Designing a minibinder against a release factor glutamine methyltransferase

A leucine on a loop marked this site, offering a hydrophobic side chain among aspartate and asparagine neighbours. It belonged to our target, the release factor glutamine methyltransferase from Francisellaceae. Structures and outcomes alike were computed rather than measured, with each effect drawn from a comparison of modelled interfaces.

The target sequence was: MSNITISQLLALSLAKFNQCDISTKHDLQMIICDVLGVDKTYLYINLDKQLDKNTLKKIDEKILRLLAGEPLAYILGYKYFWNQKLYVTKDTLIPRADTETVVATVLDDIQNKDAQLKILDLGTGTGAIALALAAELANSQVVAVDLYQQSLDVAKKNAQANNITNVKFIQSSWYTNLDTDKFDIIVSNPPYIDLADTNIDQSVKDYEPARALFAADNGLADIRIIISQAKDFLNLGGFIYIEHGFTQADAITALFSQCNFTDIKIVKDLNNNDRCTKAQLGYL

The starting binder, 63 residues long, was: MKIKKILSKFPFKRFRKLLLEANKKYESGMSLEEVFDFVVDKKSKSGPGISNKRLKETLKEFE

Predicted starting complex, target first:
């Protein structure tokens, strides 16, 4: 490889993709920044800087993975979520930007951020929701559970890396290993994609763990467990927040109603798609 | 430009704060393209999820 400038590298790399859109340009810039150990401001200021052969080789290896369809977060080994940099591995779901809808909904419902709440995150994965809530609610305690120890190991590393200490991690199949503790808030981003779904992105299907994506019963199997057992783990007046697919809100509303929850509300994400349904356990 | 009307379309405090910051940058002389790039960078690092299409449509209302 001959030495080329950052500007030339960006142009040549972008030309290899079928679409020269802003998302692809952003991904390429993130790869270059990662290898160079710099931010985007550095790239814009130094577009004429020539890169040496070893640096170009490292960048090209990562661009080839991106061309193959590997998610950027796995190529980088991290994803930003909320205010946290989260390590990710091939054994974890990559945190979705749409999942920030759940965090925002919970936090906007809380009048006093200094409150001492008990919060349960079911299926915590990388710890994305748990750690975002723990960071924003410093006087509250978050219990984060996952069936898979590999996910909990990643989430624990993320808690340490982000200096978040008001979180406890428990290996559990949903509620099965929880004590008699009750929570003020239950939150979950469970697997909810129907096994027969044909609209899932090929990159997600090829690279992310199926166990984090798919659920039986038209995607509702895990959500049904979470809702049907929640009353035994919520304080009276407590709230539950479930992320789901944009076609599932009516089914989830029915599940909440069948389990005698009240104040059932469907919340849209920033693209006006149904994303989160919340409900309250009545005071009686 | 009516920032209050734009904000009324988005219920979340976090995204409203980002739009207010974006509007300040626009009013200080940044182009819409520069403001869009600013928001996209925040969105990619820790910002709320919004499609690039809807974001462009939203930011054009600053004009």
């Amino acid at each position: 490889m001959s030495n080329i400038t950052i500007s030339q590298l960006l142009a040549l790399s972008l030309a290899k993709f079928n679409q020269c859109d802003i998302s692809t340009k952003h991904d390429l810039q993130m790869i270059i920044c990662d290898v160079l150990g710099v931010d985007k401001t550095y790239l814009y200021i130094n577009l004429d800087k020539q890169l040496d052969k070893n640096t170009l080789k490292k960048i090209d290896e990562k661009i080839l993975r991106l061309l193959a369809g590997e998610p950027l977060a796995y190529i980088l080994g991290y994803k930003y979520f909320w205010n946290q940099k989260l390590y990710v591995t091939k054994d974890t779901l990559i945190p979705r930007a749409d999942t920030e809808t759940v965090v925002a909904t919970v936090l906007d419902d809380i009048q006093n951020k200094d409150a001492q709440l008990k919060i349960l995150d079911l299926g915590t994965g990388t710890g994305a929701i748990a750690l975002a809530l723990a960071a924003e609610l410093a006087n509250s305690q978050v219990v984060a559970v996952d069936l898979y120890q590999q996910s909990l190991d990643v989430a624990k590393k993320n808690a340490q890396a982000n200096n978040i200490t008001n979180v406890k991690f428990i290996q559990s199949s949903w509620y099965t290993n929880l004590d008699t503790d009750k929570f003020d808030i239950i939150v979950s981003n469970p697997p909810y994609i129907d096994l027969a779904d044909t609209n899932i992105d090929q990159s997600v299907k090829d690279y992310e763990p199926a166990r984090a994506l798919f659920a039986a019963d038209n995607g509702l199997a895990d959500i049904r467990i979470i809702i049907s057992q929640a009353k035994d783990f919520l304080n009276l007046g407590g709230f539950i927040y479930i992320e789901h697919g944009f076609t599932q809100a009516d089914a989830i509303t029915a599940l909440f109603s069948q389990c005698n929850f009240t104040d059932i509300k469907i919340v849209k994400d920033l693209n006006n798609n149904d994303r989160c349904t919340k409900a309250q356990l009545g005071y009686l | 430009m009516k920032i209050k009307k734009i904000l009324s379309k988005f219920p979340f405090k976090r995204f409203r704060k980002l739009l207010l910051e974006a509007n300040k940058k626009y009013e200080s002389g940044m182009s819409l393209e520069e403001v869009f790039d600013f928001v996209v960078d925040k969105k990619s690092k820790s910002g709320p999820g919004i499609s690039n299409k809807r974001l462009k449509e939203t930011l054009k209302e600053f004009e």

That leucine was the target's Leu270, and the site extended across a helix bearing Glu100 and Asp108 to a loop bearing Trp82. Every mutation was made in the binder, on the best design so far, the incumbent.

The first design combined Phe15Leu and Phe36Tyr, replacing helical residues that lay against the target's Leu270 and Ile22, respectively. Predicted binding was much weaker. No reliable pose emerged, and either the lost ring or the added hydroxyl could have been responsible.

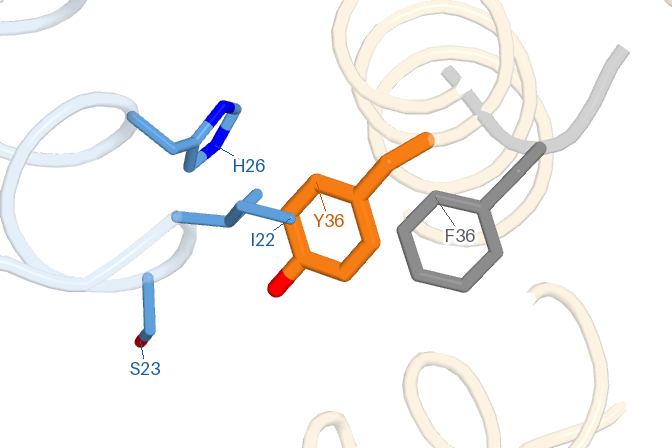
Phe36Tyr is shown near the target's Ile22, Ser23 and His26, with the old side chain gray, the new one orange and target residues blue. Only one of the repeated predictions is pictured each time, with dashes for its possible hydrogen bonds; the description keeps to bonds found in a majority of the models.

Next came Phe10Leu with Phe12Leu. Phe10 only grazed the target's Leu270, while Phe12 spread over its Thr101, Ala104, Thr105, Val267 and Leu270. The pair was predicted to destabilize the complex greatly. The binder's placement became uncertain, perhaps because the smaller leucines covered too little of this patch.

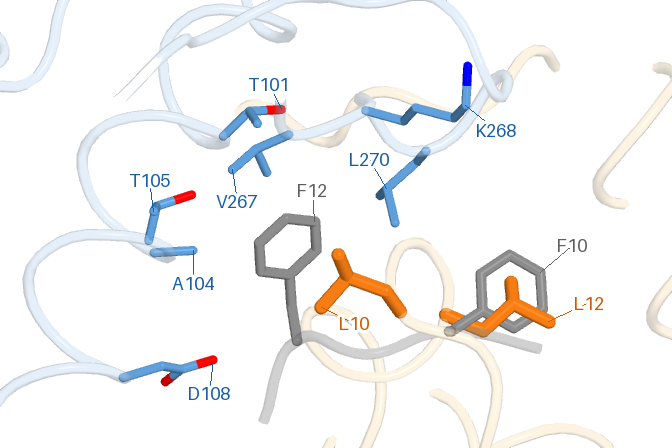
Phe10Leu and Phe12Leu are overlaid on the earlier pose, near the target's Thr101, Ala104, Val267 and Leu270.

Phe12Asn changed that broadly packed ring alone. This design was predicted to bind more weakly. Asn12 retained only the contact with Leu270; the binder's Lys13 traded its backbone hydrogen bond to the target's Asp108 for a salt bridge, and its Ser46 lost a hydrogen bond to Trp82. A small amide probably suited this largely nonpolar surface poorly.

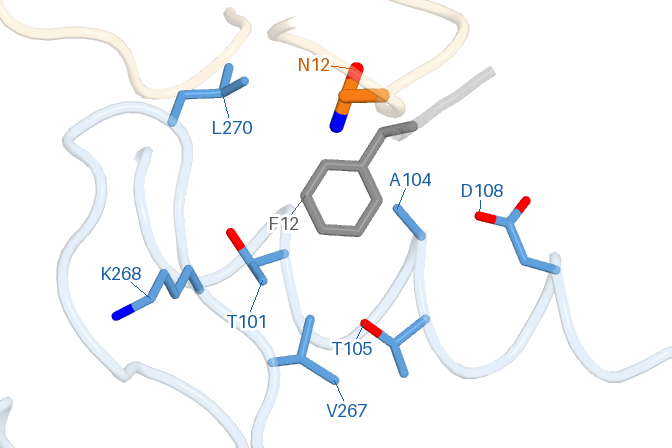
Phe12Asn is shown with the target's Thr101, Ala104, Val267 and Leu270.

Lys45Ser and Gly47Arg altered a binder loop, where the lysine rested on the target's Tyr80 and the glycine brushed Glu100. Predicted binding was stronger, and this became the incumbent. Both new residues made only glancing contacts, Ser45 with Tyr80, Trp82 and Asn83, and Arg47 with His26 and Ala97. Between them, however, Ser46 gained a backbone-to-backbone hydrogen bond with Trp82. The binder's Lys43 also formed a salt bridge with the target's Asp39, while Pro48 left Leu270. The loop may have settled more favorably, though neither mutation could be credited alone.

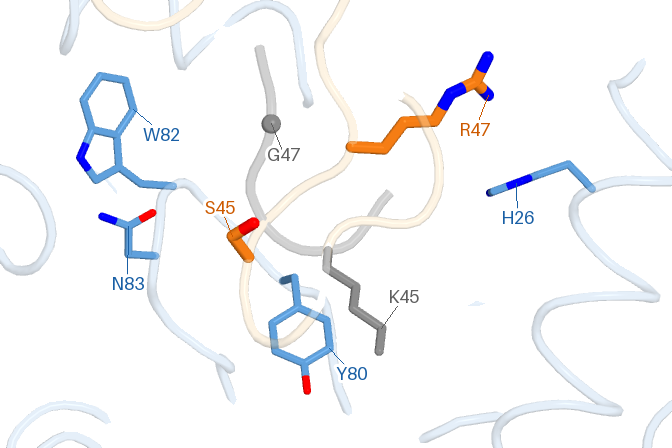
Lys45Ser and Gly47Arg are shown with the target's His26, Tyr80, Trp82 and Asn83, the old binder overlaid on the new pose.

Asp37Asn and Val40Thr changed two helical residues that had no lasting contact with the target. The design was predicted to bind more weakly than the incumbent. The replacements made no lasting contact either, so the contacts left the result unexplained.

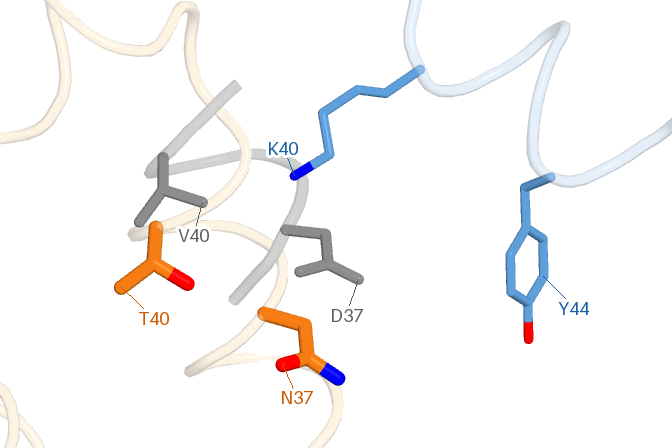
Asp37Asn and Val40Thr are shown with the target's Lys40 and Tyr44.

Arg14Glu was paired with Ser46Thr. Both original residues packed against the target's Trp82 and hydrogen-bonded to its backbone. Arg14 also bonded to Asn83 and formed a salt bridge with Glu100, while Ser46 hydrogen-bonded to Glu100 and lay against Tyr80 and Phe81. Predicted binding fell sharply, leaving no dependable pose. Repulsion from Glu100 and crowding by threonine's methyl group were both plausible causes.

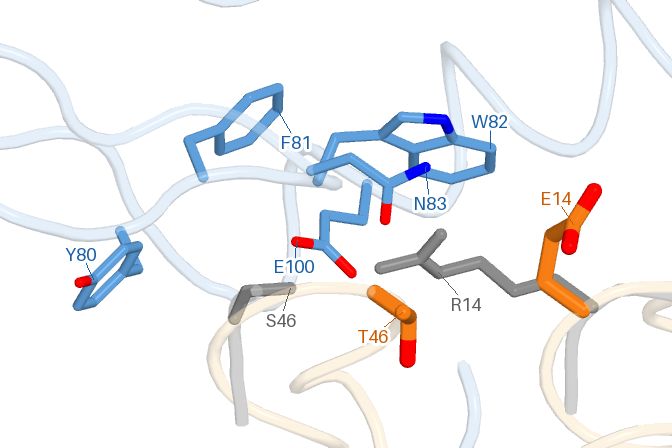
Arg14Glu and Ser46Thr are overlaid on the earlier pose, near the target's Tyr80, Trp82, Asn83 and Glu100.

Ile50Thr replaced a loop residue that leaned on the target's Leu270. It was predicted to destabilize the complex severely. The binder could not be placed with confidence, suggesting that a shorter, more polar side chain was a poor partner for the leucine.

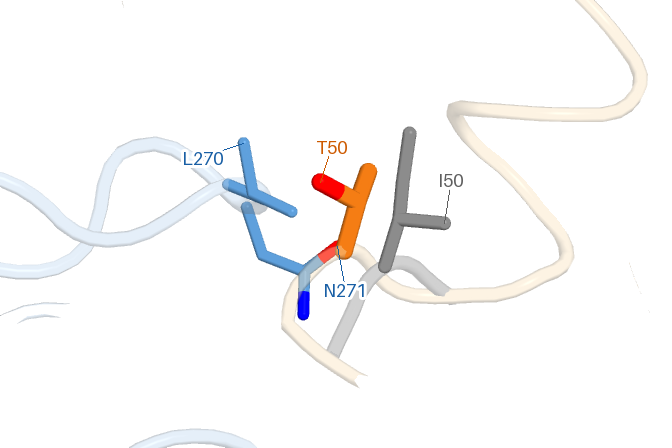
Ile50Thr is overlaid on the earlier pose, beside the target's Leu270 and Asn271.

Another design joined Phe12His to Asp37Arg. In the incumbent, Phe12 covered the target's Thr101, Ala104 and Val267, and Asp37 had no steady partner. Binding was predicted to be far weaker, with no settled pose. Histidine's polar ring may have suited the patch badly, but the charge reversal could also have contributed.

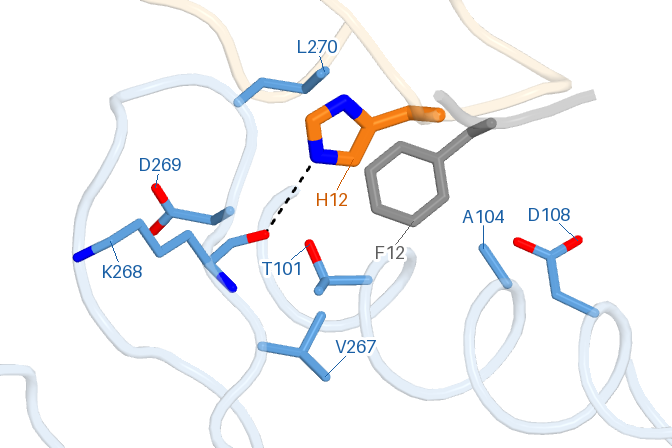
Phe12His is shown with the target's Thr101, Ala104, Val267 and Leu270.

Ile50Val trimmed one carbon from the side chain that met the target's Leu270. The modelled complex was strongly destabilized and its arrangement uncertain. Since valine is nonpolar too, reach or shape seemed to matter here.

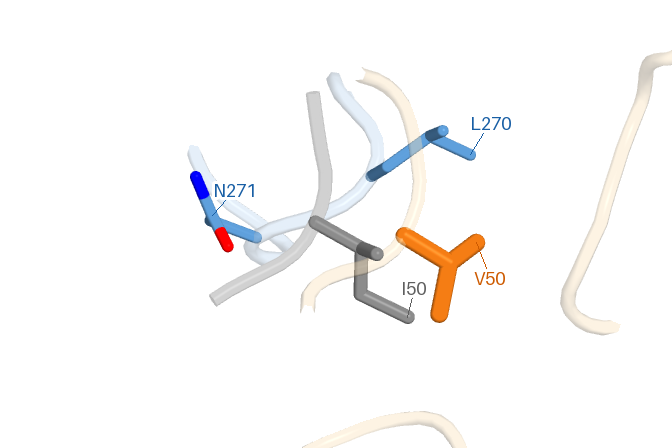
Ile50Val is shown beside the target's Leu270 and Asn271.

Phe12His and Ile50Val were then combined, changing the contacts with the target's Thr101, Ala104 and Val267 and with its Leu270. This design was predicted to bind much more weakly and lacked a convincing pose. Ile50Val had done as much alone, so the histidine's share remained unknown.

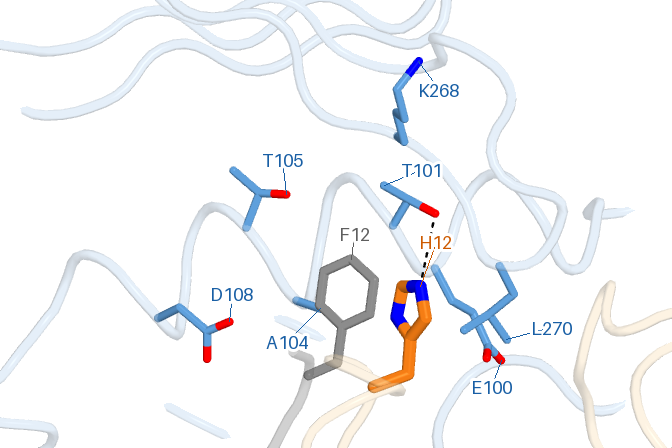
Phe12His is shown with the target's Thr101, Ala104, Thr105 and Leu270.

Arg47Tyr replaced the arginine that skimmed the target's His26 and Ala97. Predicted binding became far weaker. Tyr47 only brushed Glu100, the binder's Lys43 lost Asp39, and its Ser46 slipped off Phe81. The substitution may have disturbed the surrounding loop, since the arginine's own contacts seemed too light to explain the loss.

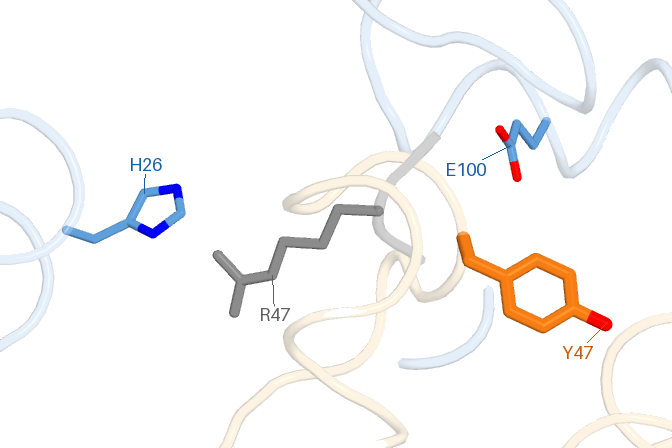
Arg47Tyr is shown with the target's His26 and Glu100.

Arg14Met removed the charged group that bonded to the target's Trp82 backbone, Asn83 and Glu100. The mutation was predicted to destabilize the complex greatly, and no trustworthy pose remained. Methionine offers length but cannot donate side-chain hydrogen bonds, which probably mattered at this polar spot.

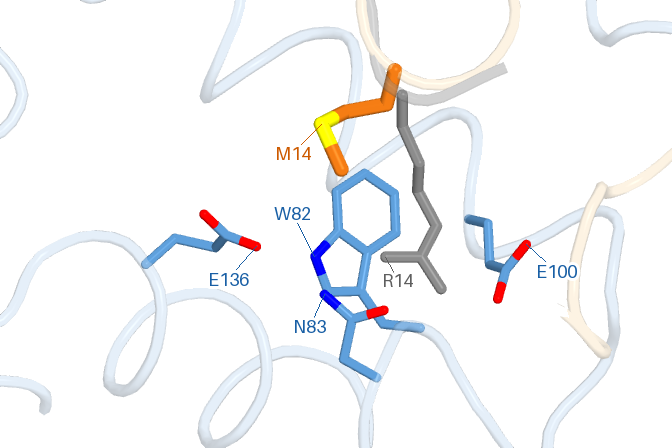
Arg14Met is shown with the target's Trp82, Asn83 and Glu100.

Ser45His came with Ile50Leu. The serine lightly touched the target's Tyr80, Trp82 and Asn83, and the isoleucine sat against Leu270. Together they gave much weaker predicted binding. His45 packed against Tyr80 and Leu50 still met Leu270, but the binder lost the Lys43 salt bridge and the backbone-to-backbone bond from Ser46 to Trp82. Either mutation might have shifted the loop.

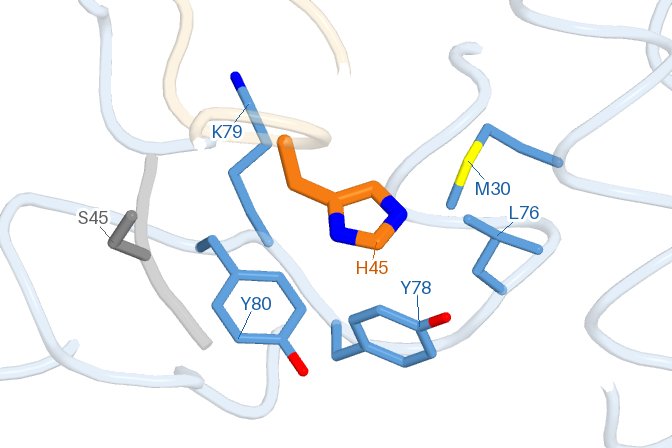
Ser45His is shown near the target's Tyr78, Lys79 and Tyr80, the old binder overlaid on the new pose.

Lys13Gly removed a side chain at a position that packed against the target's Asp108 and hydrogen-bonded to it through the backbone. This design was predicted to bind far more weakly, with no well-defined pose. Glycine keeps its backbone amide, so lost packing or a loosened helix was the likelier cause.

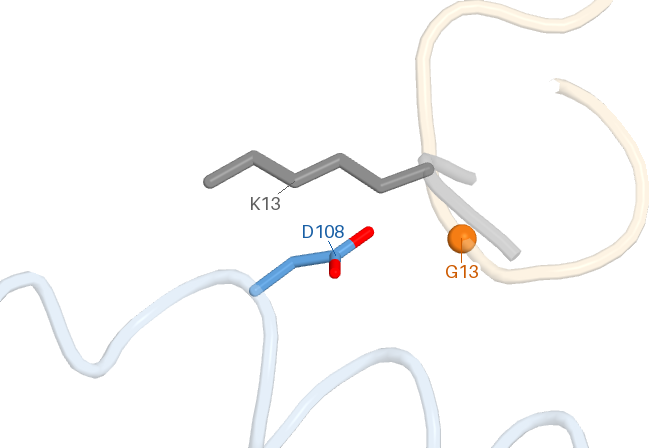
Lys13Gly is overlaid on the earlier pose, beside the target's Asp108.

Phe10Leu was then made alone, at a ring that in this incumbent rested on the target's Leu270. Predicted binding dropped steeply, and the pose was unreliable. The ring's larger surface may have helped enclose Leu270 or support the binder's own fold.

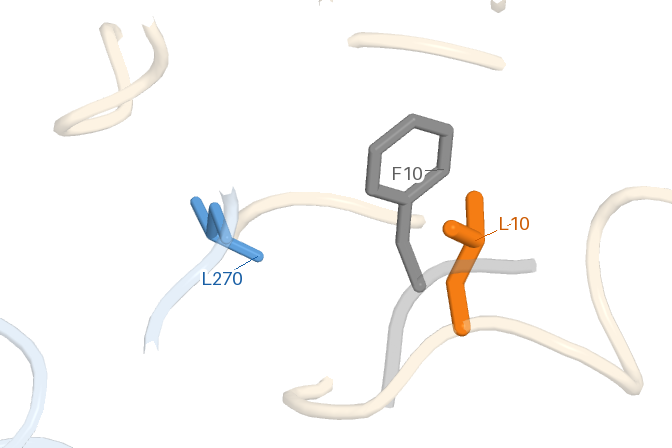
Phe10Leu is shown beside the target's Leu270.

Asp41Gln neutralized a loop residue that lay against the target's Lys40. The design was predicted to bind more tightly and became the incumbent, retaining Ser45 and Arg47. Gln41 had no steady target contact, and the salt bridges from the binder's Arg14 to Glu100 and Lys43 to Asp39 disappeared. The contacts did not explain the gain, but evidently neither bridge was indispensable in the model.

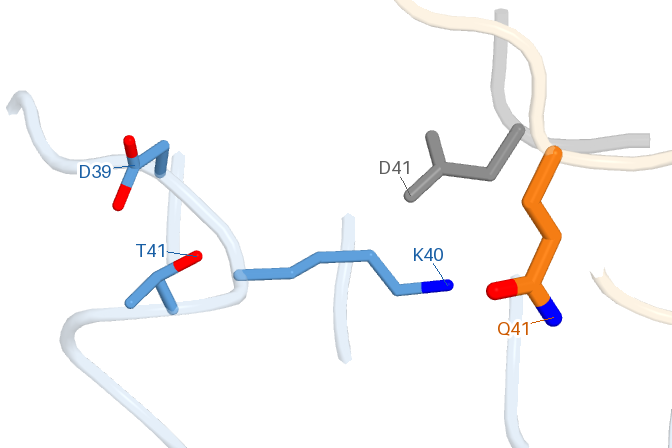
Asp41Gln is shown with the target's Asp39, Lys40 and Thr41.

Arg14His was combined with Gly49Ala. The arginine still packed against the target's Trp82 and bonded to its backbone and to Asn83, while the glycine's backbone bonded to Asn271. Predicted binding was weaker. Ala49 kept its bond and added packing on Ala97 and Asp98, while His14 stayed against Trp82 but lost both hydrogen bonds. Those bonds may have outweighed the new packing, although the two effects were not separated.

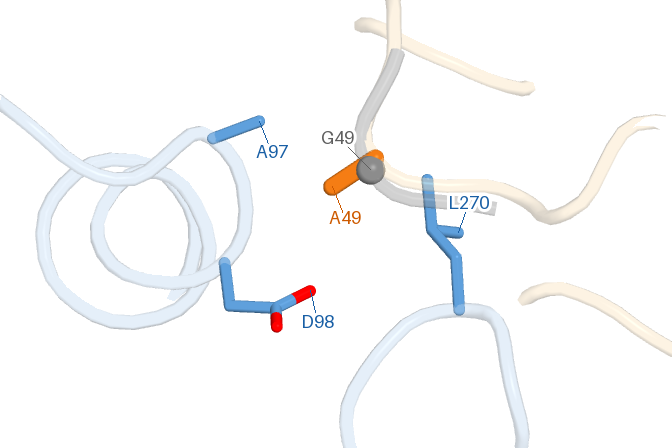
Gly49Ala is shown with the target's Ala97, Asp98 and Leu270.

The best design overall therefore carried Asp41Gln, Lys45Ser and Gly47Arg. It had a confidently modelled interface and was predicted to bind much more tightly than the starting binder.

Its sequence was: MKIKKILSKFPFKRFRKLLLEANKKYESGMSLEEVFDFVVQKKSSSRPGISNKRLKETLKEFE

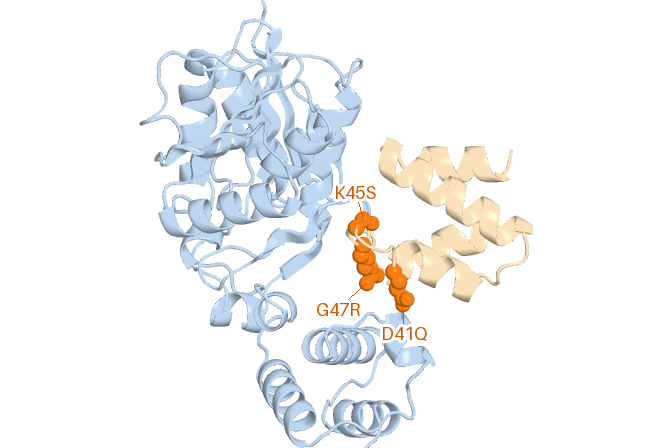
The whole final complex is shown with the target pale blue, the binder pale orange and the side chains that differ from the start as orange spheres.

For this target, the predictions favored a hydrophobic cluster around Leu270, with the binder's Phe10, Phe12 and Phe15 left aromatic, Phe12 also covering Thr101, Ala104 and Val267, and isoleucine at position 50. They favored Arg14 as a hydrogen-bond donor to the target's Trp82 backbone and Asn83, and Lys13 against Asp108. The binder's small Ser46 fitted against Trp82, while its Gly49 and Ser51 bonded to Asn271 and its Arg54 to the Leu270 backbone. The evidence for Phe15, Ser46 and Gly49 came only from paired mutations, and Ser51 and Arg54 were never varied.

At the margins, the predictions preferred Gln41 and the pairing of Ser45 with Arg47. They disfavored smaller or more polar residues in the hydrophobic cluster, glycine at 13, loss of the arginine at 14, and tyrosine at 47.